# A helical minibinder against a FlgO domain-containing protein

The target, a FlgO domain-containing protein from Pseudomonadota (possibly a single domain of it): MMRSYHFARWAVAMLLAGALLSGCATTRSEVNDGDLVVASYTAADQLVAGAPWLLTESQPVLVASLANINALENSSAFGRIASEQLSSRLAQKGLTVIEMKMRKNVFIENDSGEFVLSRQVRDLSRAHNATAVLAGTYAVGRDTVFVNTRLIRVLDGVVLASYDYTLPIGPNTRSLLVTQ

The starting binder, a 63-residue miniprotein: SDAGSMSAITFLGTIQRVWKVLIRGNKEDIQKAIDYLESLLPRANDDQREVIENLIEYLRRKQ

Structure prediction before any mutation:
């Protein structure tokens, strides 16, 4: 009885060992995705921490899609999904969030080299009583995307808070980056 | 190797300065931004070099 059980255990062990060896090929020379939700939620939390009166004074925030620095006129699915996750986290924290559907530049530069918000953004802000805009850019490296996010005061374009992060470009992140 | 490359935070700050030039669209400032980006290449790792080279190409199309 016990001798037959030992043969069956060895046969199972050999099959399991073979399966483990066969599974290694998928991890070579590829970068795994980072967690975009965690990165986006962390960024939203850090931005609000830098401007806590937005929450305590119930001030609405406009959110723009993140822009690819190499294609400011067009956003990828990555830029849209990241901004939607930022919006979701801000809403979870109790902020009133207004998502902007803009295809033009959110920023213009004044004579002193400071970023100022476009007229369209200022008009939307006035219509919604928002005092800040969440905006940002991303740059696509070979295996890493570099993201900058900022909360910007609408009145004068002052950066109230900023948070920078990176994500590895795995298969899912690459798909989002190339999808319009 | 990544020894001696720019930190991610420093690199992002650099990219933001170039982004200001893209907003302005001034041709003289575009060439200055290209020259600045080229000067960074010796300190760039593979990821940073990819961003810099693509950004130089984009700036040249805007001239």
């Amino acid at each position: 009885m016990m001798r037959s059980y030992h043969f069956a255990r060895w046969a199972v062990a050999m099959l399991l060992a073979g399966a483990l060896l066969s599974g290694c090929a998928t991890t070579r020379s590829e970068v795994n995705d980072g967690d975009l939700v965690v990165a986006s939620y962390t960024a939203a939390d850090q931005l609000v921490a830098g401007a806590p009166w937005l929450l305590t004074e119930s001030q609405p925030v406009l959110v723009a899609s993140l822009a690819n620095i190499n294609a400011l006129e067009n956003s990828s699915a990555f830029g849209r999904i990241a901004s939607e996750q930022l919006s979701s986290r801000l809403a979870q924290k109790g902020l009133t969030v207004i998502e902007m559907k803009m295809r033009k530049n959110v920023f213009i530069e004044n004579d002193s080299g400071e970023f100022v918000l476009s007229r369209q953004v200022r008009d939307l802000s006035r219509a919604h009583n928002a005092t800040a805009v969440l905006a940002g850019t991303y740059a696509v490296g070979r295996d890493t995307v570099f993201v900058n996010t900022r909360l910007i005061r609408v009145l004068d374009g002052v950066v109230l808070a900023s948070y920078d992060y990176t994500l590895p470009i795995g298969p899912n992140t690459r798909s989002l980056l190339v999808t319009q | 190797s990544d020894a001696g490359s720019m930190s991610a935070i420093t690199f992002l700050g650099t990219i933001q300065r170039v982004w200001k030039v893209l907003i302005r669209g001034n041709k003289e400032d575009i060439q200055k931004a290209i020259d600045y980006l080229e000067s960074l290449l010796p300190r760039a790792n593979d990821d940073q070099r990819e961003v810099i080279e693509n950004l130089i190409e984009y700036l040249r199309r805007k001239q």

The site examined here was a stretch of the target's strands and loops. The strands presented aromatic residues (Phe107, Phe115, Phe146) among polar and charged ones (Glu109, Thr137, Thr144, Asn148, Arg150, Asp164). The loops supplied Ile69, Asn70 and Leu72, as well as Gly141, Arg142 and Asp143. Throughout, residues numbered up to 63 are the binder's, and those from 69 upward are the target's.

All complexes were computer models, and the binding outcomes drawn from them are predictions, not measurements. Each trial altered the working design, meaning the best one so far, and was compared with it. At the outset this was the starting binder, which could not be placed on the target with confidence.

Trial 1. Glu50Tyr, in the binder's third helix, left predicted binding about the same. An acidic side chain gave way to an aromatic one, but neither version had a reliable position on the target, so there were no contacts to compare. The starting sequence remained the working design.

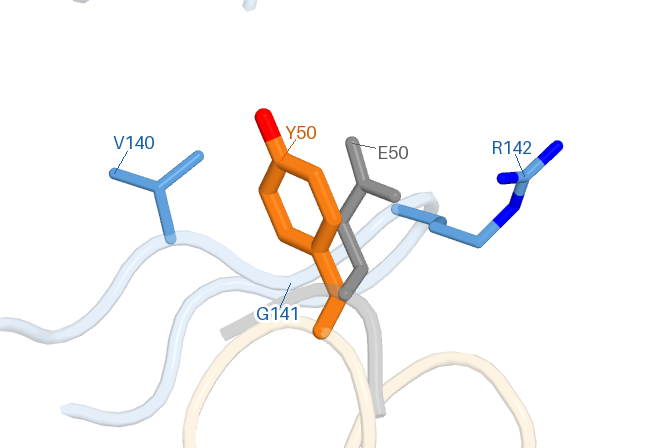
Glu50Tyr near the target's Val140, Gly141 and Arg142, with the old side chain in gray, the new one in orange and target residues in blue. In every panel, a dashed line is a polar contact in that particular model; the text follows the consensus of the predictions, so the two can differ.

Trial 2. With Val51Trp, the binder was predicted to bind worse. The substitution put a bulky indole in place of a small branched side chain on the third helix. The placement was uncertain both before and after, leaving no contacts to explain the decline, and Val51 was kept.

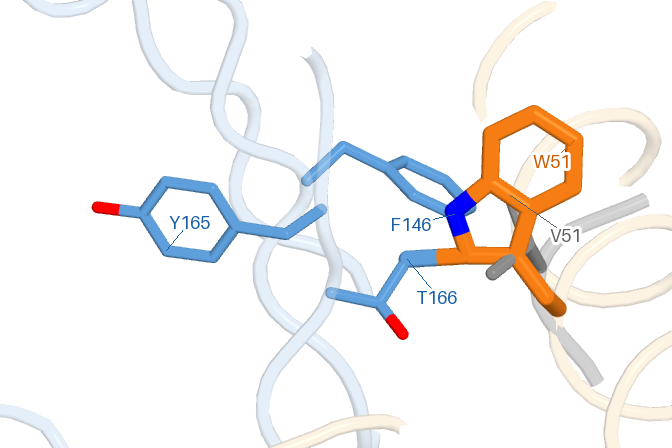
Val51Trp with the target's Phe146, Tyr165 and Thr166, the old binder laid onto the new pose.

Trial 3. Trp19Glu and Gln48Met, made together, gave a design predicted to bind far better. The binder now had a well-defined place on the target. Glu19, on the first helix, formed a salt bridge with the target's Arg150 and lay against Ile69, while Met48, on the third helix, only grazed Phe146. The charge pair offers a plausible explanation, since it could fix the helix in one register, but neither substitution was tested alone. Both entered the working design.

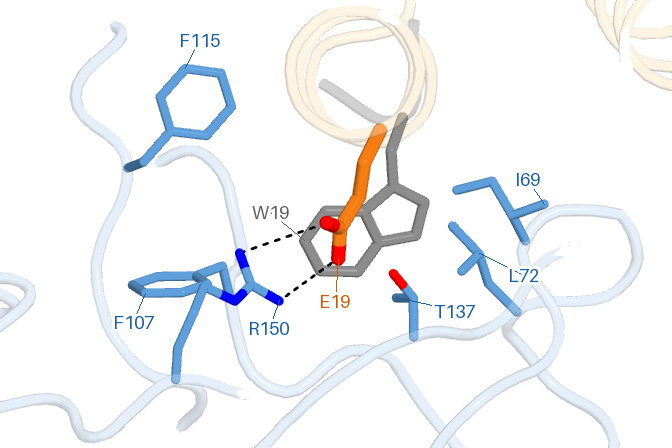
Trp19Glu among the target's Ile69, Leu72, Phe107, Phe115, Thr137 and Arg150.

Trial 4. Leu55Met was predicted to weaken binding. Leu55, on the third helix, had rested against the target's Ile69. Methionine kept that contact and added a backbone hydrogen bond to Asn70, but the binder's Leu22 lost its own contact with Ile69. The branched, less flexible leucine may have organized the packing around this loop better. It stayed in place.

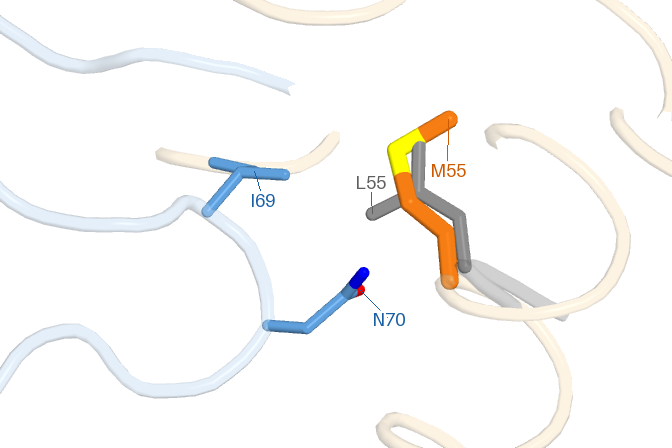
Leu55Met beside the target's Ile69 and Asn70.

Trial 5. The variant carrying Asp47Leu was predicted to bind far worse. Asp47, on the third helix, had hydrogen-bonded to the backbone of the target's Arg142, Asp143 and Thr144, with a further bond to the Thr144 side chain and packing against Phe146. With leucine there, the binder no longer had a dependable placement. A carboxylate can accept hydrogen bonds from a turn in the backbone, whereas a hydrocarbon of similar size cannot. That anchoring apparently outweighed any repulsion from the nearby Asp143, and the aspartate was retained.

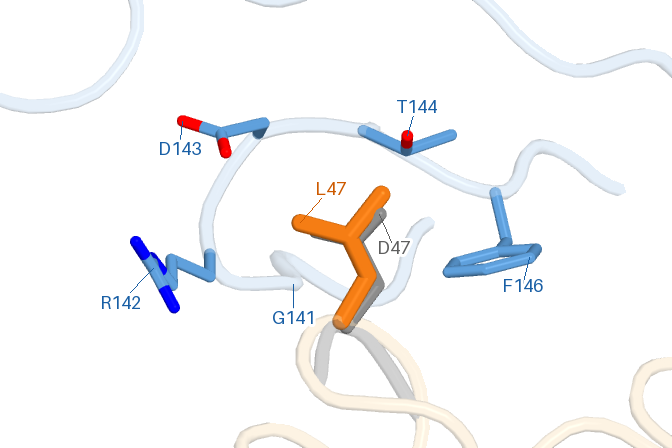
Asp47Leu at the target's Gly141 to Thr144 and Phe146, the variant laid onto the earlier design's pose.

Trial 6. Ile15Leu led to better predicted binding. Isoleucine at this first-helix position had touched only the target's Ile69, whereas leucine also reached Ala139 and Phe146. The binder's Leu12 gained a backbone hydrogen bond to Asn148, although Glu19 and Leu22 drew away from Ile69. The two isomers differ in where they branch, and moving the branch outward probably let the side chain span more of this nonpolar patch. Leu15 was carried forward.

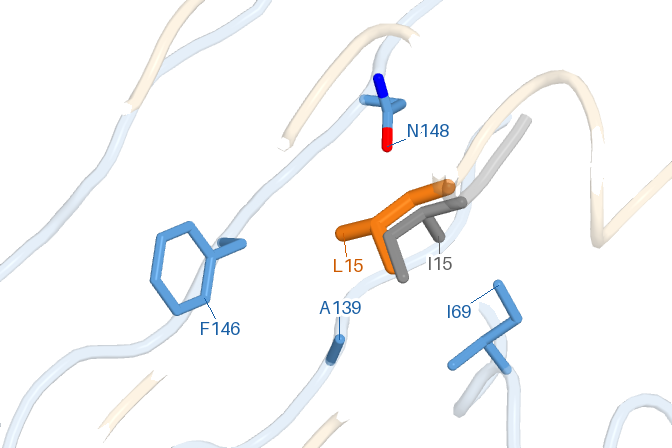
Ile15Leu with the target's Ile69, Ala139, Phe146 and Asn148.

Trial 7. Leu15Gln, Asp46Lys and Val51Tyr were combined, and the result was predicted to bind far worse. No reliable placement survived. Glutamine brought a polar amide to the nonpolar patch that Leu15 had covered. Lysine put a positive charge where Asp46 had paired with the target's Arg142, and tyrosine added bulk where Val51 had fitted against Ala139 and Phe146. Any of these could have done harm, and all were discarded.

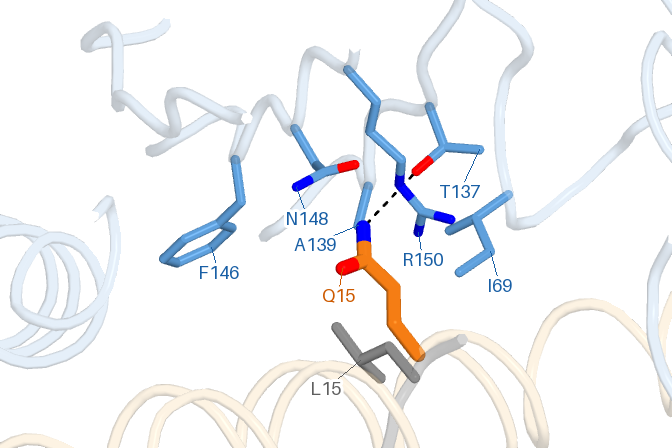
Leu15Gln among the target's Ile69, Thr137, Ala139, Phe146, Asn148 and Arg150.

Trial 8. Leu12Val, Ile23Val and Glu50Arg together made the predicted binding worse. Val12 still touched the target's Phe146 and Asp164, but met Asn148 without the earlier backbone hydrogen bond. Val23 kept Ile108 and exchanged Phe107 for Phe115. Arg50 lay against Gly141 and Arg142 as glutamate had, now placing like charges together. Elsewhere a few contacts formed, while the binder's Leu15 lost Phe146 and Tyr58 lost Ile69 and Ala71. Shorter side chains or charge repulsion might account for the decline, and the working design was unchanged.

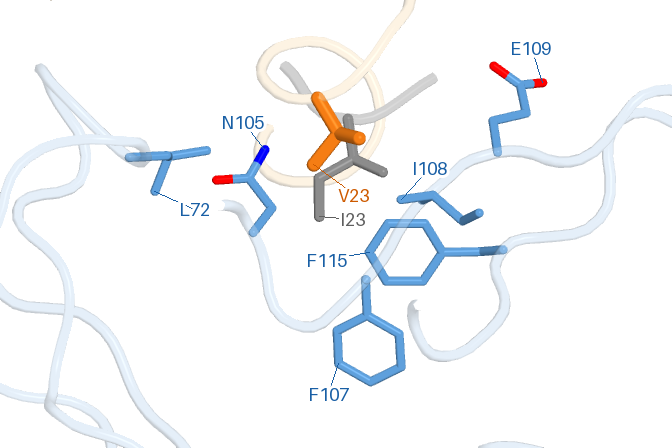
Ile23Val with the target's Leu72, Asn105, Phe107, Ile108, Glu109 and Phe115.

Trial 9. The binder was predicted to bind better with Leu12Phe. The ring kept leucine's contacts with the target's Phe146 and Asp164 and extended to Val147 and Thr166, though the backbone hydrogen bond to Asn148 disappeared. Farther along the first helix, Arg24 gained a salt bridge with the target's Glu109, while Leu15, Gln16 and Glu19 each gave up some packing. A broad, flat side chain seems to have suited the surface of these strands. Phe12 joined the working design.

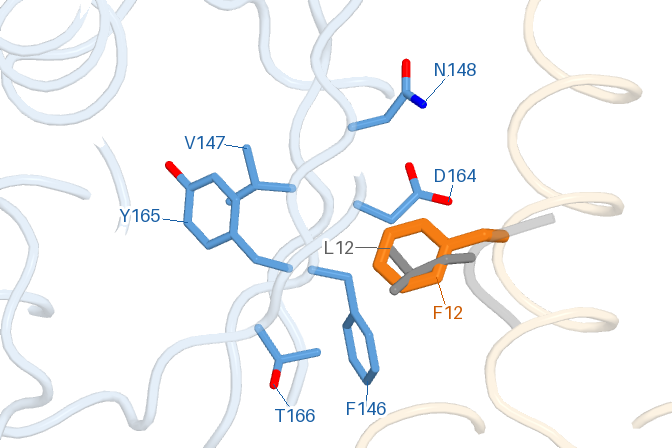
Leu12Phe against the target's Phe146, Val147, Asn148, Asp164, Tyr165 and Thr166.

Trial 10. Pairing Glu19Met with Ile23Val produced a design predicted to bind worse. Met19 found packing against the target's Phe107, Phe115 and Thr137 but could not form the salt bridge to Arg150. Val23 retained Phe107 and Ile108 and lost Phe115, as did the binder's neighboring Arg24. The new nonpolar contacts apparently did not make up for the combined loss of the charge pair and this packing. Neither substitution was kept.

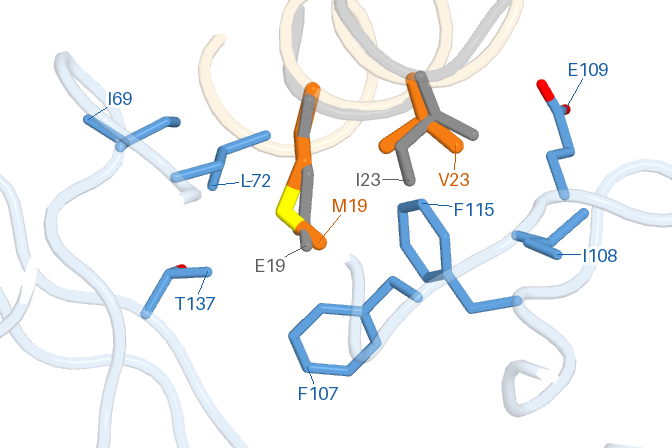
Glu19Met and Ile23Val with the target's Ile69, Leu72, Phe107, Ile108, Glu109, Phe115 and Thr137.

Trial 11. Glu19Lys, Leu55Gln and Lys62Arg, as a set, lowered predicted binding. Lys19 lay against the target's Ile69 and Thr137, with no bridge to Arg150. Gln55 shifted from Ile69 to the polar Asn70, and the binder's Tyr58 also left Ile69. Arg62 formed a salt bridge with Glu73, where lysine had made no lasting contact. That pairing, near the binder's end, was presumably worth less than the interactions surrendered, and the set was dropped.

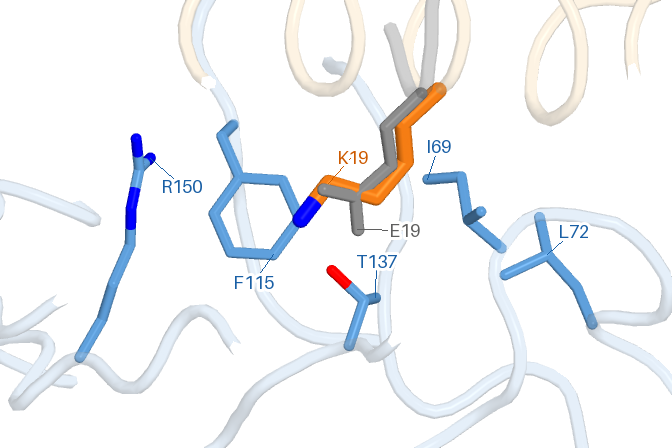
Glu19Lys near the target's Ile69, Leu72, Phe115, Thr137 and Arg150.

Trial 12. Phe11Ser, Glu50Gln and Val51Leu yielded a binder predicted to bind far worse. Its position on the target became uncertain. Serine removed a ring that had rested on the target's Phe146, glutamine removed the negative charge beside Arg142, and leucine enlarged the side chain facing Ala139 and Phe146. Disturbing the packing on Phe146 from both helices may have been costly, but the effects could not be separated. The working design stood.

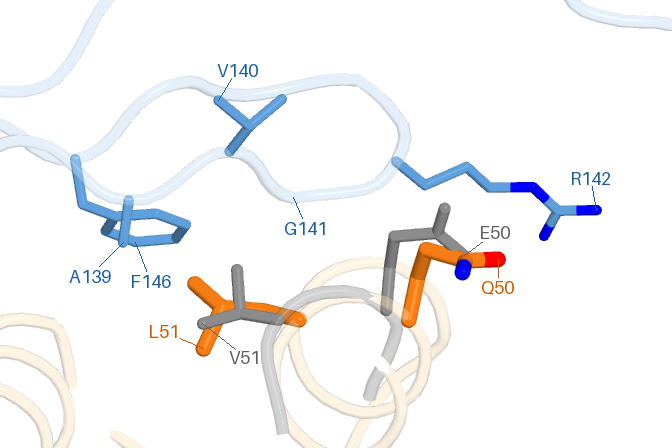
Val51Leu and Glu50Gln with the target's Ala139, Val140, Gly141, Arg142 and Phe146.

Trial 13. After Glu19Arg and Asp46Glu, the design was predicted to bind worse. Glu46 preserved the salt bridge to the target's Arg142. Arg19 hydrogen-bonded to Thr137 but placed its positive charge close to Arg150. Along the same helix, Lys20 lost Phe115, Ile23 lost Phe107, and Arg24 lost its bridge to Glu109. The charge reversal was the likelier cause, consistent with the earlier variants that gave up Glu19, although none changed that position alone. Both substitutions were set aside.

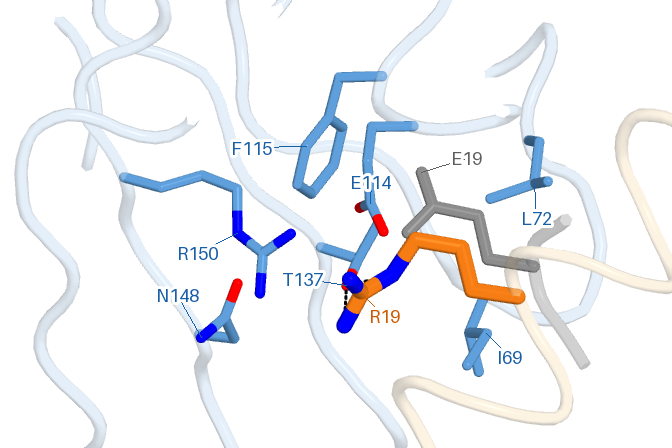
Glu19Arg among the target's Ile69, Leu72, Glu114, Phe115, Thr137, Asn148 and Arg150.

Trial 14. Far worse binding was predicted for the combination of Phe11Arg, Phe12Asp and Arg24Lys. Both rings had packed against the target's Phe146. In their place, Arg11 merely brushed Asp164, and Asp12 held no consistent contact. Lys24 still touched Glu109 but lost the salt bridge and the contact with Phe115. The binder's Met6 and Thr10 moved onto Phe146 and Gln16 hydrogen-bonded to Asn148, suggesting that the helix had shifted. Charged groups were probably poor replacements for the aromatic pair, and nothing was carried forward.

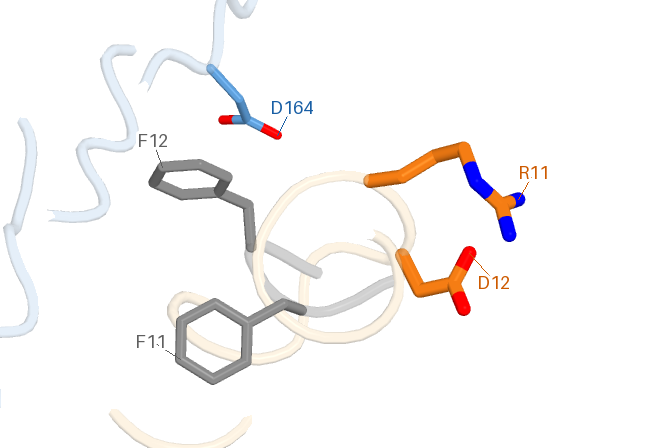
Phe12Asp and Phe11Arg near the target's Asp164, the old binder laid onto the new pose.

Trial 15. Val51Leu, this time alone, was predicted to bind far worse. Leucine kept valine's contacts with the target's Ala139 and Phe146 and added Val140 and Gly141. Other contacts appeared too, although the binder's Glu50 lost Gly141 and Tyr58 lost Ile69. The contacts alone do not explain so large a drop. One inference is that the space was tight and the longer side chain displaced the third helix, which would agree with the results for tryptophan and tyrosine here. Val51 remained.

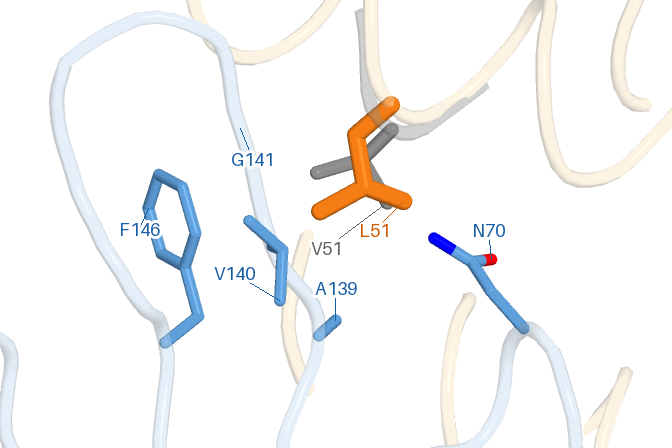
Val51Leu with the target's Asn70, Ala139, Val140, Gly141 and Phe146.

Trial 16. Ala8Asn, Thr14Val and Tyr58Leu together gave a design predicted to bind better. Asn8 lightly touched the target's Phe146 and Thr166, and Val14, like threonine before it, made no persistent contact. Leu58 met only Asn70, whereas tyrosine had also covered Ile69 and Ala71. Elsewhere, the binder's Phe12 reached Tyr165, Leu15 packed against Ala139, and Asn54 gained a backbone hydrogen bond to Asn70, while Leu22 lost Leu72. The helices may have settled more favorably, but no single substitution could be credited. All three passed into the working design.

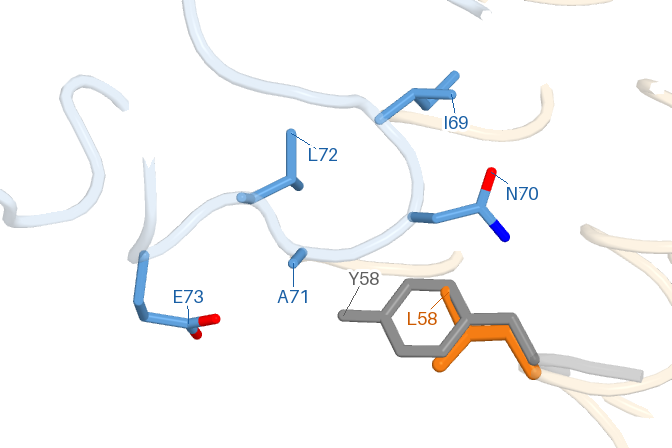
Tyr58Leu beside the target's Ile69, Asn70, Ala71, Leu72 and Glu73.

Trial 17. Asp46Ile with Asp47Tyr resulted in worse predicted binding. Ile46 lost the salt bridge to the target's Arg142 and found no stable partner. Tyr47 packed against Thr144 and Phe146, and the binder's Met48 also met Phe146, but the hydrogen bonds made by Asp47 were gone. As with leucine at position 47, packing seemed unable to replace the polar anchor, although here the binder kept a defined placement. Both aspartates were retained.

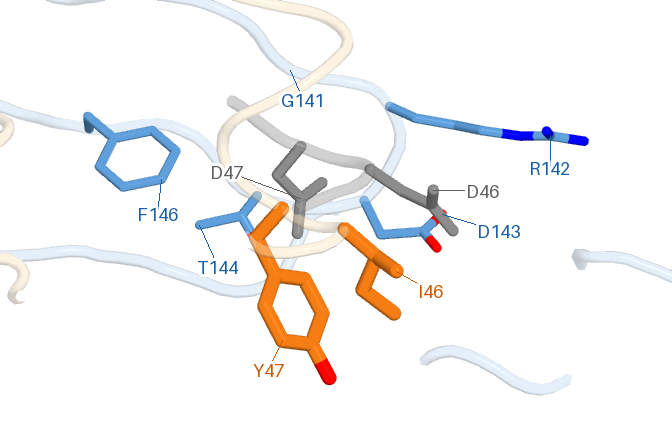
Asp47Tyr and Asp46Ile at the target's Gly141, Arg142, Asp143, Thr144 and Phe146.

The best design overall came from trial 16 and carried Ala8Asn, Leu12Phe, Thr14Val, Ile15Leu, Trp19Glu, Gln48Met and Tyr58Leu. It was predicted to bind far better than the starting binder, through a confidently modeled interface.

Its sequence was: SDAGSMSNITFFGVLQRVEKVLIRGNKEDIQKAIDYLESLLPRANDDMREVIENLIELLRRKQ

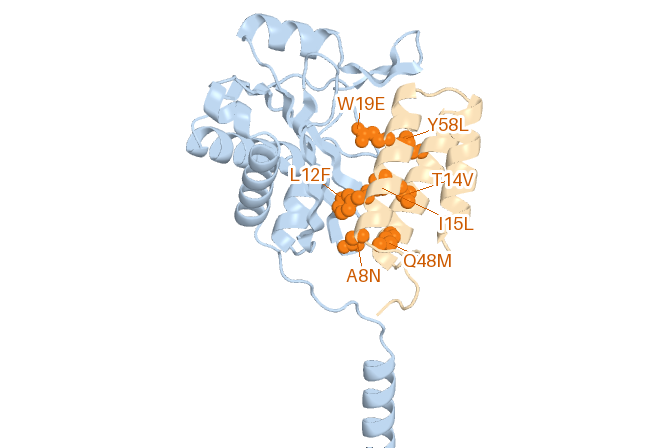
The whole final complex, with the target in pale blue, the binder in pale orange and the side chains that differ from the start as orange spheres.

Against this target, the predictions favored two helices sharing a nonpolar patch, with charged anchors around it. On the binder's first helix, they favored an aromatic ring at position 12 over the strands around the target's Phe146, with Phe11 beside it, and leucine at 15 to span Ile69 and Ala139. Farther along, the preferred arrangement had glutamate at 19 paired with Arg150, isoleucine at 23 against Phe107, Ile108 and Phe115, and arginine at 24 paired with Glu109. On the third helix, they favored aspartate at 47 to hydrogen-bond with the target's Arg142 to Thr144, acidic residues at 46 and 50 near Arg142, a small valine at 51, and leucine at 55 against Ile69. Asn54 and Leu58 completed the interface at the target's Asn70.

The clearest things to avoid, each predicted to weaken binding as a lone substitution, were a larger side chain at 51, a hydrocarbon in place of Asp47, and methionine at 55. With less certainty, because the changes came in groups, the predictions also disfavored polar or charged residues at 11, 12 and 15, valine at 23, and positive charges facing the target's Arg142 or Arg150.